Designing a nanobody against bacterial small ribosomal subunit protein bS20

The target, bS20: MANIKSAIKRVEVNEKKRVSNSKQLSAMRTEVKRVEKAVEANDTDNAKSLFQSASKHIDKAAQKGIIHQNAANRQKSRLANKINAL

The starting nanobody, numbered sequentially along the chain rather than by an antibody scheme: QVQLQESGGGLVQAGGSLRLSCAASGHTSDLDYMGWFRQAPGKEREFVGAIELFDGDTSYADSVKDRFTISRDNAKNTVYLEMNNLKPEDTAVYYCAADLFYPDGAPQIYAYEYWGQGTQVTVSS

A model of the two together, with the target as the first chain:
């Protein structure tokens, strides 16, 4: 049984990467939902502030290669349009 | 927020064809990406294929490439999976999935926030 410890370690490293990416996506989705809730409440100043935070999370996810840059751009534009319609 | 409902599953003979539908309802204008996964008994859920809802770009798992086609009807918020030349190994529960964000490279289960209840496809020889 050559190198069972090495195979186990590689599985553990891949699992930590999956967990980290999942946590990044979850945090990003939370930030997007906060913007959407502020827009639903017609809270323009709060929505603008939350949009800046959401945009940073979206950009970071794209920079890390978790989401495509095109998806990042579309979602930022979608949120900005919702805020501008207030 | 978003609800997904699959339909069109059933029993089909090997070599046959079947079309699955996934209807999205709720806040569907926010969706960026819809896809199909499947799970055979005793196996992990696996990627089948997906479509980007704005550009129409599709991707497929190697095992279904050239046999399965994903299409959409944005007016009805519906995505289709056309399955041709079906094999017994295609037998599985098929799940529709969707997300606000177009995932990177190899599609992963965690990249999709919304999931349907699944529809059974059984391919007999």
């Amino acid at each position: 049984m050559a190198n069972i410890k090495s195979a186990i370690k590689r599985v553990e490293v891949n699992e930590k990467k999956r967990v980290s990416n999942s946590k990044q996506l979850s945090a990003m989705r939370t930030e997007v939902k906060r913007v959407e809730k502020a827009v639903e409440a017609n809270d323009t100043d709060n929505a603008k502030s939350l949009f800046q935070s959401a945009s940073k999370h979206i950009d970071k996810a794209a920079q890390k290669g978790i989401i495509h840059q095109n998806a990042a751009n579309r979602q930022k534009s979608r949120l900005a349009n919702k805020i501008n319609a207030l | 927020q978003v609800q997904l409902q699959e339909s069109g599953g059933g029993l089909v003979q090997a070599g046959g064809s079947l079309r699955l539908s996934c209807a999205a309802s709720g806040h569907t204008s926010d969706l960026d990406y819809m896809g199909w996964f499947r799970q055979a008994p005793g196996k992990e859920r696996e990627f089948v294929g997906a479509i980007e809802l704005f550009d129409g770009d599709t991707s497929y798992a190697d095992s279904v490439k050239d046999r399965f086609t994903i299409s959409r009807d944005n007016a009805k918020n519906t995505v289709y999976l056309e399955m041709n030349n079906l094999k017994p190994e295609d037998t599985a529960v098929y799940y529709c999935a969707a997300d606000l964000f177009y995932p990177d490279g190899a599609p992963q289960i965690y990249a999709y926030e919304y999931w349907g209840q699944g529809t059974q496809v059984t391919v007999s020889s």

Every structure and binding outcome here was predicted by computation, and none was measured.

Round 1. We began in the nanobody's CDR3 loop, with aspartate in place of Tyr102 and phenylalanine in place of Tyr110. The starting design had no reliable placement on the target, so neither tyrosine had known partners. The model suggested that the swaps lowered affinity. The variant could not be placed either, leaving no contacts to explain the loss, and the starting design remained the incumbent, our best so far.

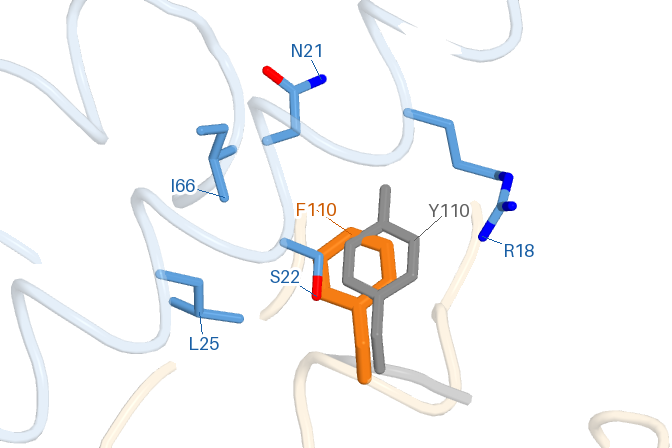
Phenylalanine in place of Tyr110, with target Arg18, Asn21, Ser22, Leu25 and Ile66; close-ups show old side chains in gray, new ones in orange and target residues in blue. In every panel, a dashed line is a polar contact in that particular model; the text goes by what most predictions agree on, which may be fewer bonds.

Round 2. Next came glutamate in place of Asp32, a CDR1 residue with no established contacts. As I read the prediction, this was a non-event for binding. The swap kept the charge and lengthened the side chain by one carbon, but the binding position stayed uncertain, and the incumbent stood.

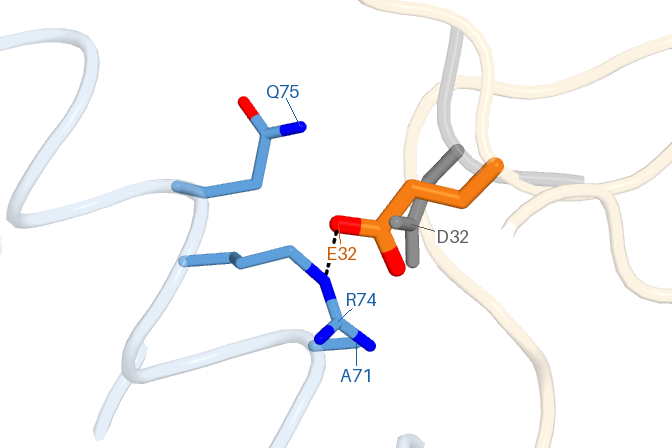
Glutamate in place of Asp32, with target Ala71, Arg74 and Gln75.

Round 3. In CDR2 came tyrosine in place of Phe54, whose partners were likewise unknown. Following this swap, the target was predicted to be bound about as well as by the incumbent. The added hydroxyl brought no clear docking arrangement, and the swap was dropped.

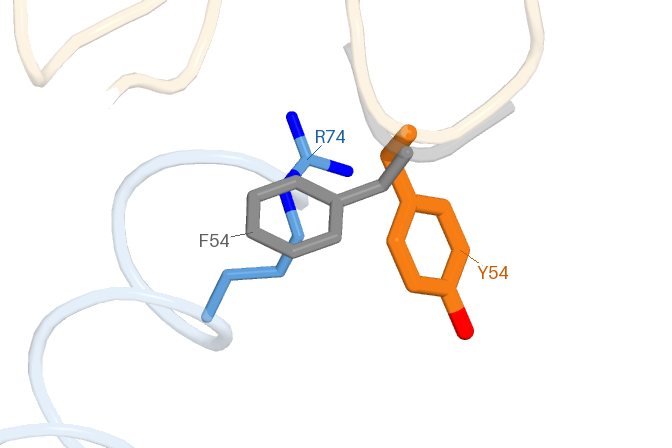
Tyrosine in place of Phe54, with target Arg74.

Round 4. Back in CDR3, we had glutamine in place of Tyr102, still without an assigned contact. This probably made little difference to predicted binding. Trading the ring for an amide left the complex as ill-defined as before, and the incumbent stayed.

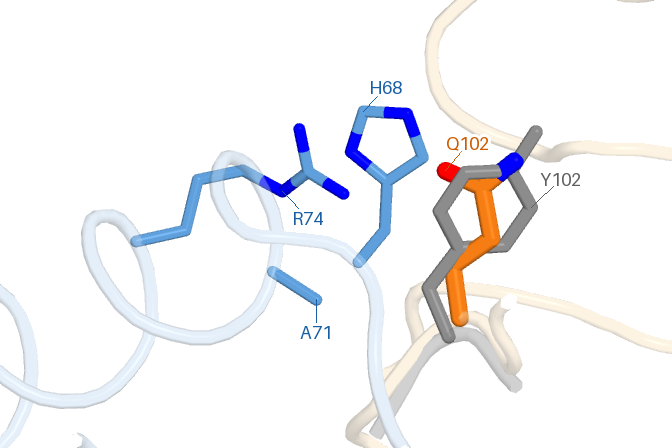
Glutamine in place of Tyr102, with target His68, Ala71 and Arg74.

Round 5. Three CDR3 swaps arrived together: valine in place of Pro103, glutamate in place of Gln108 and proline in place of Glu113. None of the old residues had known partners. The model put affinity lower than before, and all three were discarded. Moving prolines can reshape a loop, but without a trustworthy complex I could not identify a cause.

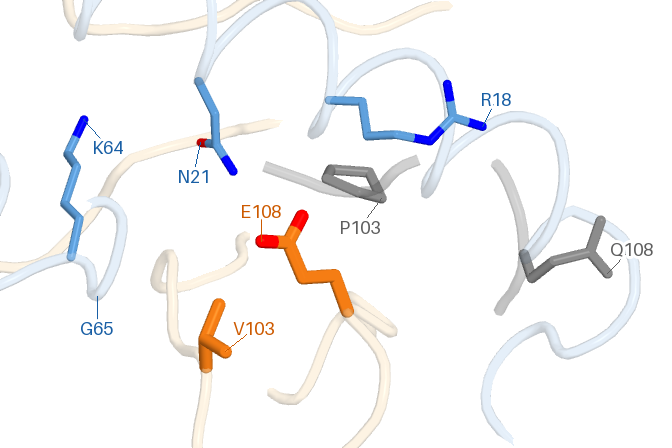
Valine in place of Pro103 and glutamate in place of Gln108, with the old binder superimposed on the new pose beside target Arg18, Asn21, Lys64 and Gly65.

Round 6. Glutamate in place of Asp32 returned, now with methionine in place of Asp104 in CDR3. Neither aspartate had a defined contact. The way I saw it, this was a predicted gain, and the variant became the incumbent. At last there was a credible complex. Glu32 lay against the target's Ala71 and Arg74, forming a salt bridge with the arginine. Met104 nestled along the target loop from Gly65 to His68, with a hydrogen bond between its backbone and that of Ile66. A flexible, greasy side chain plausibly suited the loop's isoleucines better than a charge did. Since Glu32 alone had changed little, I suspected Met104, though it might have needed the glutamate's help.

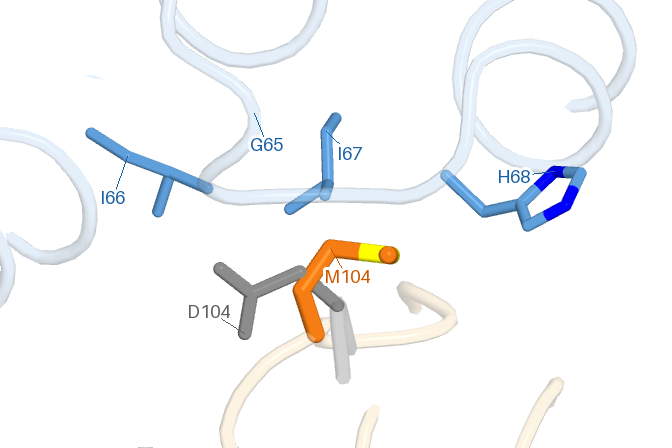
Methionine in place of Asp104, with target Gly65, Ile66, Ile67 and His68.

Round 7. This round combined tyrosine in place of Phe54, glutamine in place of Tyr102 and glutamine in place of Gly105. Phe54 had rested on the target's Arg74, Tyr102 had lain against its His68 with a backbone-to-backbone hydrogen bond, and Gly105, in CDR3, had lacked a lasting partner. With these swaps, the target was expected to be held about as well as before, so the incumbent stayed. Tyr54 and Gln102 reproduced the old contacts, and Gln105 found none. Elsewhere, the backbone of the binder's Tyr110 gained a hydrogen bond to target Arg29, while the binder's Glu113 lost its salt bridge to that arginine, perhaps an even trade.

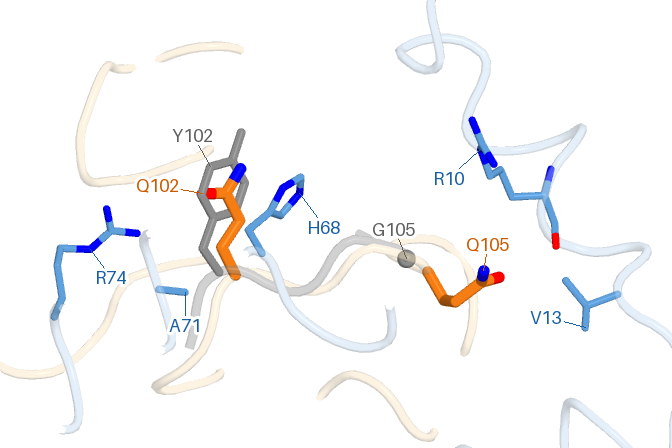
Glutamines in place of Tyr102 and Gly105, with target Arg10, Val13, His68, Ala71 and Arg74.

Round 8. Then came glycine in place of Glu32, leucine in place of Tyr102 and leucine in place of Tyr110. Glu32 had met the target's Ala71 and Arg74, Tyr102 its His68, and Tyr110 a helical patch of Arg18, Asn21, Ser22 and Leu25. The swaps probably impaired binding, by the model's account, and were rejected. The nanobody no longer docked convincingly. Losing a salt bridge or the broad ring at 110 could each have contributed, but the three swaps could not be separated.

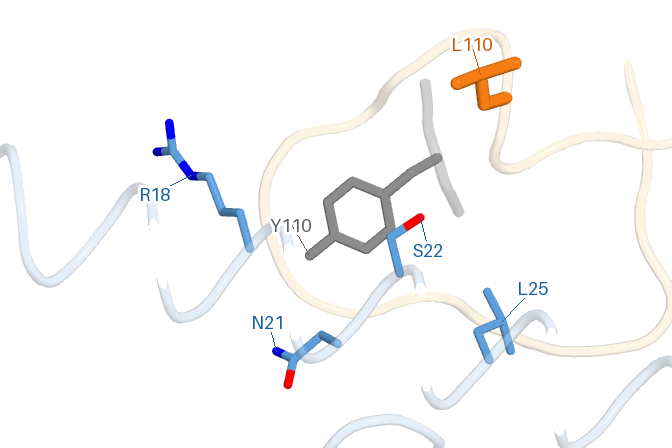
Leucine in place of Tyr110, with target Arg18, Asn21, Ser22 and Leu25.

Round 9. In CDR2 we had asparagine in place of Glu52, which had no persistent target contact, and glutamine in place of Phe54, which leaned on target Arg74. The model suggested higher affinity than before, making this the incumbent. Gln54 still leaned on Arg74, and Asn52 found no partner. The backbone of the binder's Tyr110 picked up its hydrogen bond to target Arg29, while Glu32 stopped packing against Arg74 but kept the salt bridge. These small shifts did not really explain the gain.

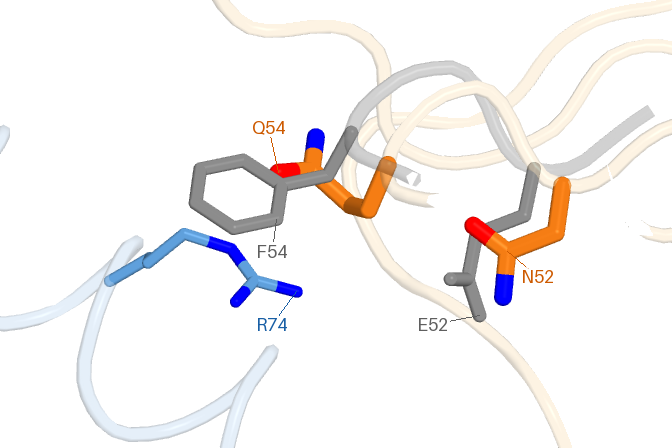
Glutamine in place of Phe54 and asparagine in place of Glu52, with target Arg74.

Round 10. Here the only swap was histidine in place of Tyr110, which had covered the target's Arg18, Asn21, Ser22 and Leu25 and bonded to Arg29 through its backbone. To my eye, the prediction was a loss for binding, and Tyr110 stayed. The complex became uncertain. I inferred that a smaller, more polar ring could not cover that helical surface as tyrosine had.

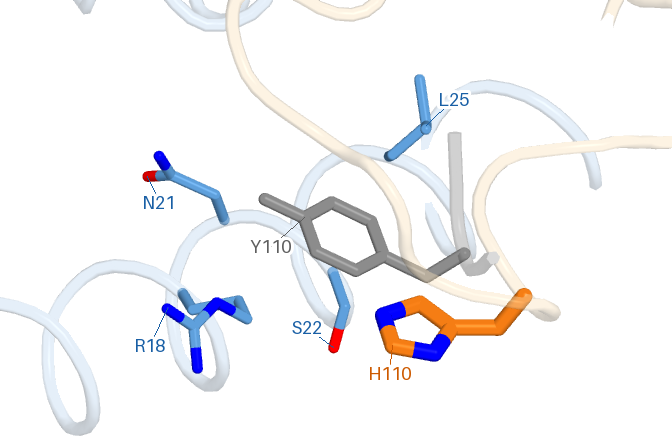
Histidine in place of Tyr110, with target Arg18, Asn21, Ser22 and Leu25.

Round 11. We next had tryptophan in place of Tyr110, on that same patch, and glycine in place of Gln108, which had only grazed target Arg18. Following these swaps, the target was predicted to be bound worse than by the incumbent, which stayed. Again no dependable placement emerged. The patch might have required tyrosine's particular shape rather than just a large ring, although glycine could also have loosened CDR3.

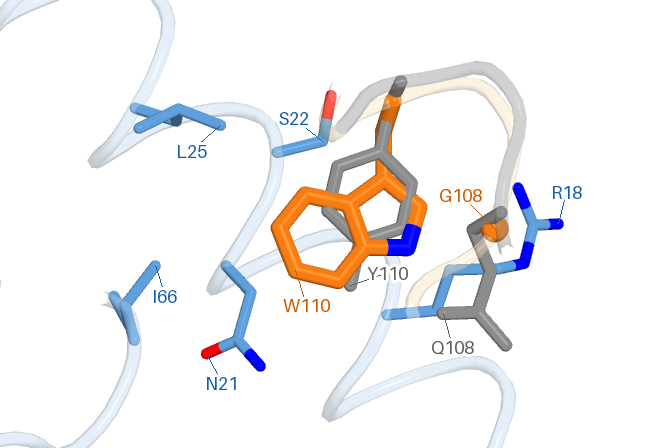
Tryptophan in place of Tyr110 and glycine in place of Gln108, with target Arg18, Asn21, Ser22, Leu25 and Ile66.

Round 12. This round brought tyrosine in place of Gln54, glutamine in place of Tyr102 and glutamine in place of Gly105. Gln54 had touched target Arg74, Tyr102 had held target His68, and Gly105 had no regular partner. Together they probably improved predicted binding, and all three were carried forward. The swapped positions kept their contacts, but the binder's Phe101 now reached target Ala72, and the backbone of its Pro103 bonded to target His68, perhaps because CDR3 sat more snugly. This variant differed from that of round 7 only in having Asn52, so the asparagine seemed to matter despite its lack of steady contact.

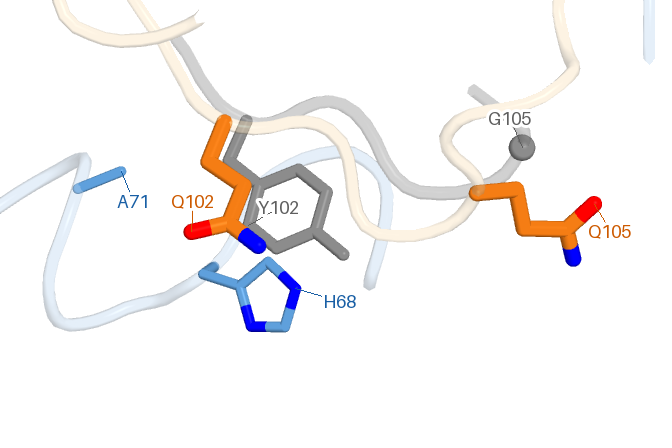
Glutamines in place of Tyr102 and Gly105, with target His68 and Ala71.

Round 13. Next were glutamine in place of Glu32 and glutamine in place of Glu113. Glu32 had touched target Ala71 and paired with Arg74, while Glu113 had lain on target Arg29 and paired with Lys33. The model left affinity far lower than before, and both glutamates stayed. Gln32 still touched Ala71 and Arg74, hydrogen bonding to the former's backbone and to the latter, and Gln113 still lay on Arg29. Both salt bridges, however, were gone. On this basic surface, neutral hydrogen bonds were apparently a poor substitute for charge, though I could not divide the cost between the two sites.

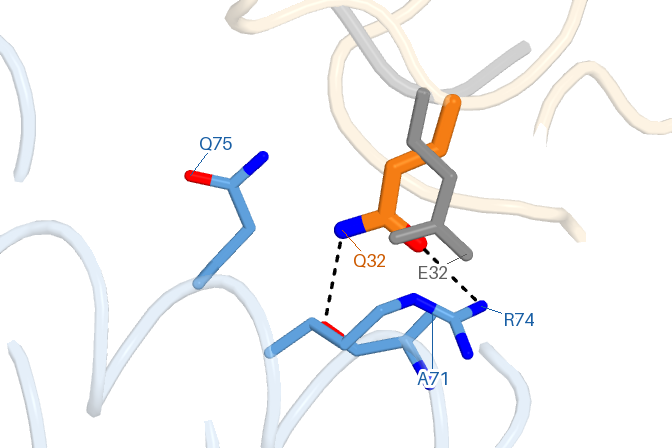
Glutamine in place of Glu32, with target Ala71, Arg74 and Gln75.

Round 14. In CDR1 came alanine in place of Tyr33, which had made no sustained contact with the target. The way I read the model, this was a gain for binding, and it gave us a new incumbent. Ala33 made no steady contact either, and the binder's Pro103 lost its backbone bond to target His68. The contacts offered no explanation; removing a bulky ring may have given the neighboring loops room to settle.

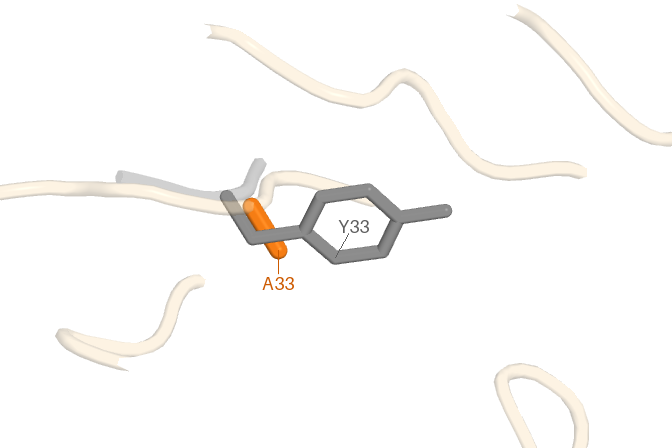
Alanine in place of Tyr33, with no target residue near enough to be drawn.

Round 15. Then we had phenylalanine in place of Tyr54, whose ring rested against target Arg74. After this swap, the target was expected to be bound about as well as by the incumbent, so Tyr54 remained. Phe54 rested on the same arginine, suggesting that the hydroxyl contributed little.

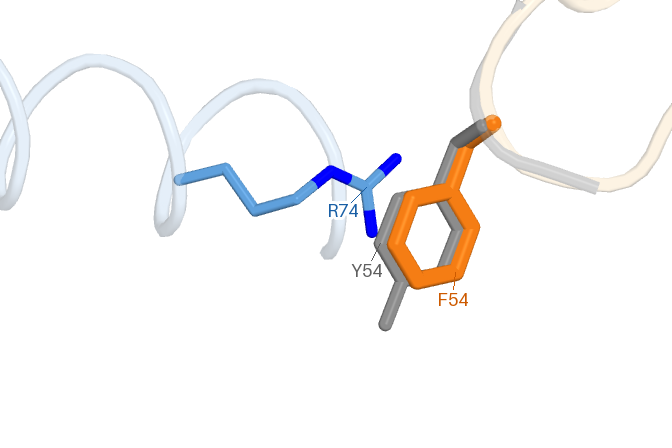
Phenylalanine in place of Tyr54, with target Arg74.

Round 16. This time valine in place of Pro103 came alone. The proline had only brushed the target's Ile66, Ile67 and His68. The swap probably strengthened predicted binding, and it was kept. Val103 packed against target Leu25, a natural hydrophobic partner. The binder's Gln102 also reached target Ala71, and its Glu32 took over a salt bridge to target Arg78 from the binder's Asp30. Better packing and a freer backbone were both plausible reasons. The same valine had been part of the loss in round 5, but with other swaps and in an earlier design.

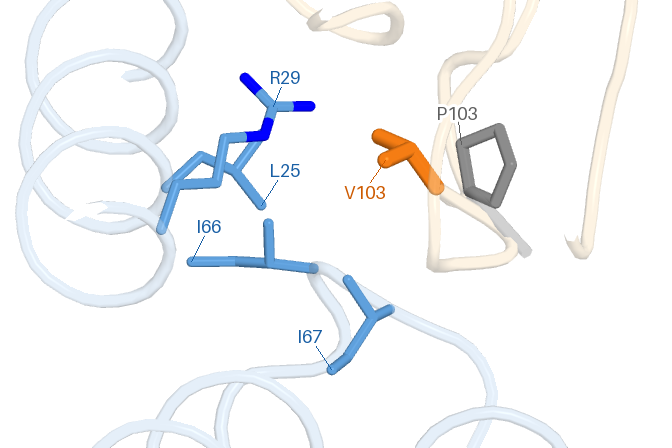
Valine in place of Pro103, with target Leu25, Arg29, Ile66 and Ile67.

Round 17. In CDR3 came alanine in place of Asp99 and phenylalanine in place of Tyr112. Asp99 had formed a salt bridge with target Arg29, which Tyr112 only skimmed. The model suggested much lower affinity, and the incumbent stood. The variant had no reliable docking position. I suspected the lost charge pair more than the lost hydroxyl, but neither swap was tested alone.

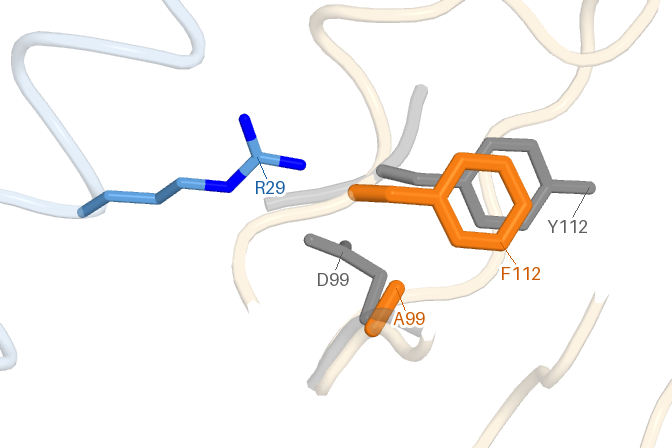
Alanine in place of Asp99 and phenylalanine in place of Tyr112, with target Arg29.

Round 18. Here we had arginine in place of Tyr110 and aspartate in place of Tyr112. Tyr110 had covered the target patch from Arg18 to Leu25 and bonded to Arg29 through its backbone, while Tyr112 had lightly touched Arg29. As I saw it, this was a large predicted loss, and the swaps were dropped. The model could no longer place the nanobody with confidence. Arginine removed the ring and may have put a positive charge near target Arg18, although Asp112 could have shared the blame.

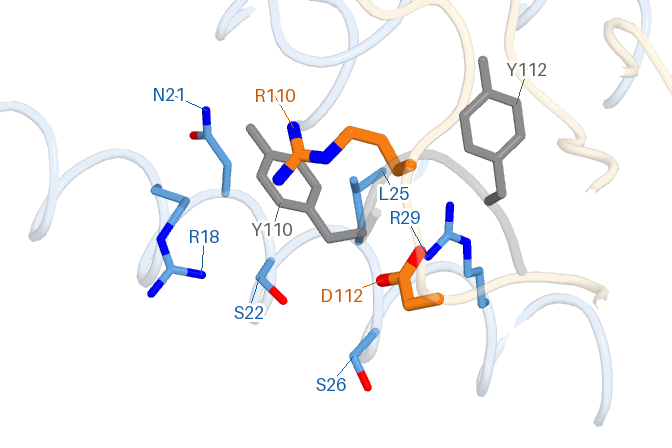
Arginine in place of Tyr110 and aspartate in place of Tyr112, superimposed on the earlier design's pose beside target Arg18, Asn21, Ser22, Leu25, Ser26 and Arg29.

The best design overall was that of round 16, with a confidently modelled interface and far better predicted binding than the start. Its new residues were Glu32, Ala33, Asn52, Tyr54, Gln102, Val103, Met104 and Gln105.

Its sequence was: QVQLQESGGGLVQAGGSLRLSCAASGHTSDLEAMGWFRQAPGKEREFVGAINLYDGDTSYADSVKDRFTISRDNAKNTVYLEMNNLKPEDTAVYYCAADLFQVMQAPQIYAYEYWGQGTQVTVSS

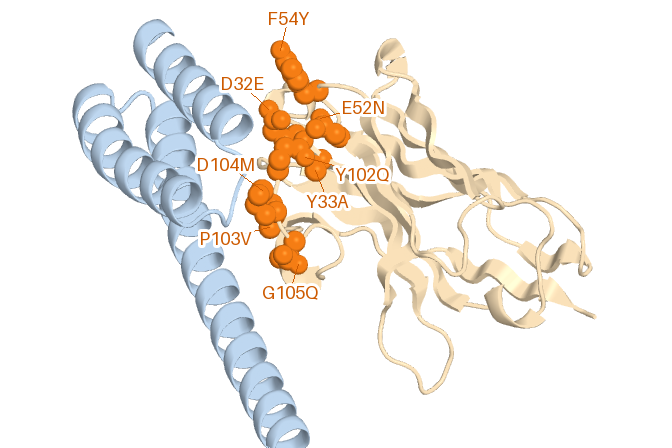
The whole final complex, with the target in pale blue, the binder in pale orange and side chains that differ from the start as orange spheres.

So what did this target want? The predictions favored acidic binder residues facing its basic helices: Glu32 for the target's Arg74 and Arg78, Asp99 for its Arg29, and Glu113 for its Lys33. The binder's Asp30 also paired with target Lys82, despite sitting near the like-charged Glu36.

They also favored a hydrophobic middle in CDR3, with Val103 on target Leu25 and Met104 along target Ile66 to His68. The binder's Phe101, never swapped, packed among the target's Met28, Val32, Ile58, Ile67, Ala72 and Gln75. Backbone hydrogen bonds from binder positions 102 and 104 fastened the target's loop, and Tyr110 covered its helix from Arg18 to Leu25.

Binder position 54 accepted either phenylalanine or tyrosine, and 102 either tyrosine or glutamine. Away from direct contact, the predictions preferred a small alanine at 33 and asparagine at 52. What they argued against was neutralizing the paired acids or replacing Tyr110: every variant that did either was predicted to bind worse, although only histidine at 110 was tested on its own.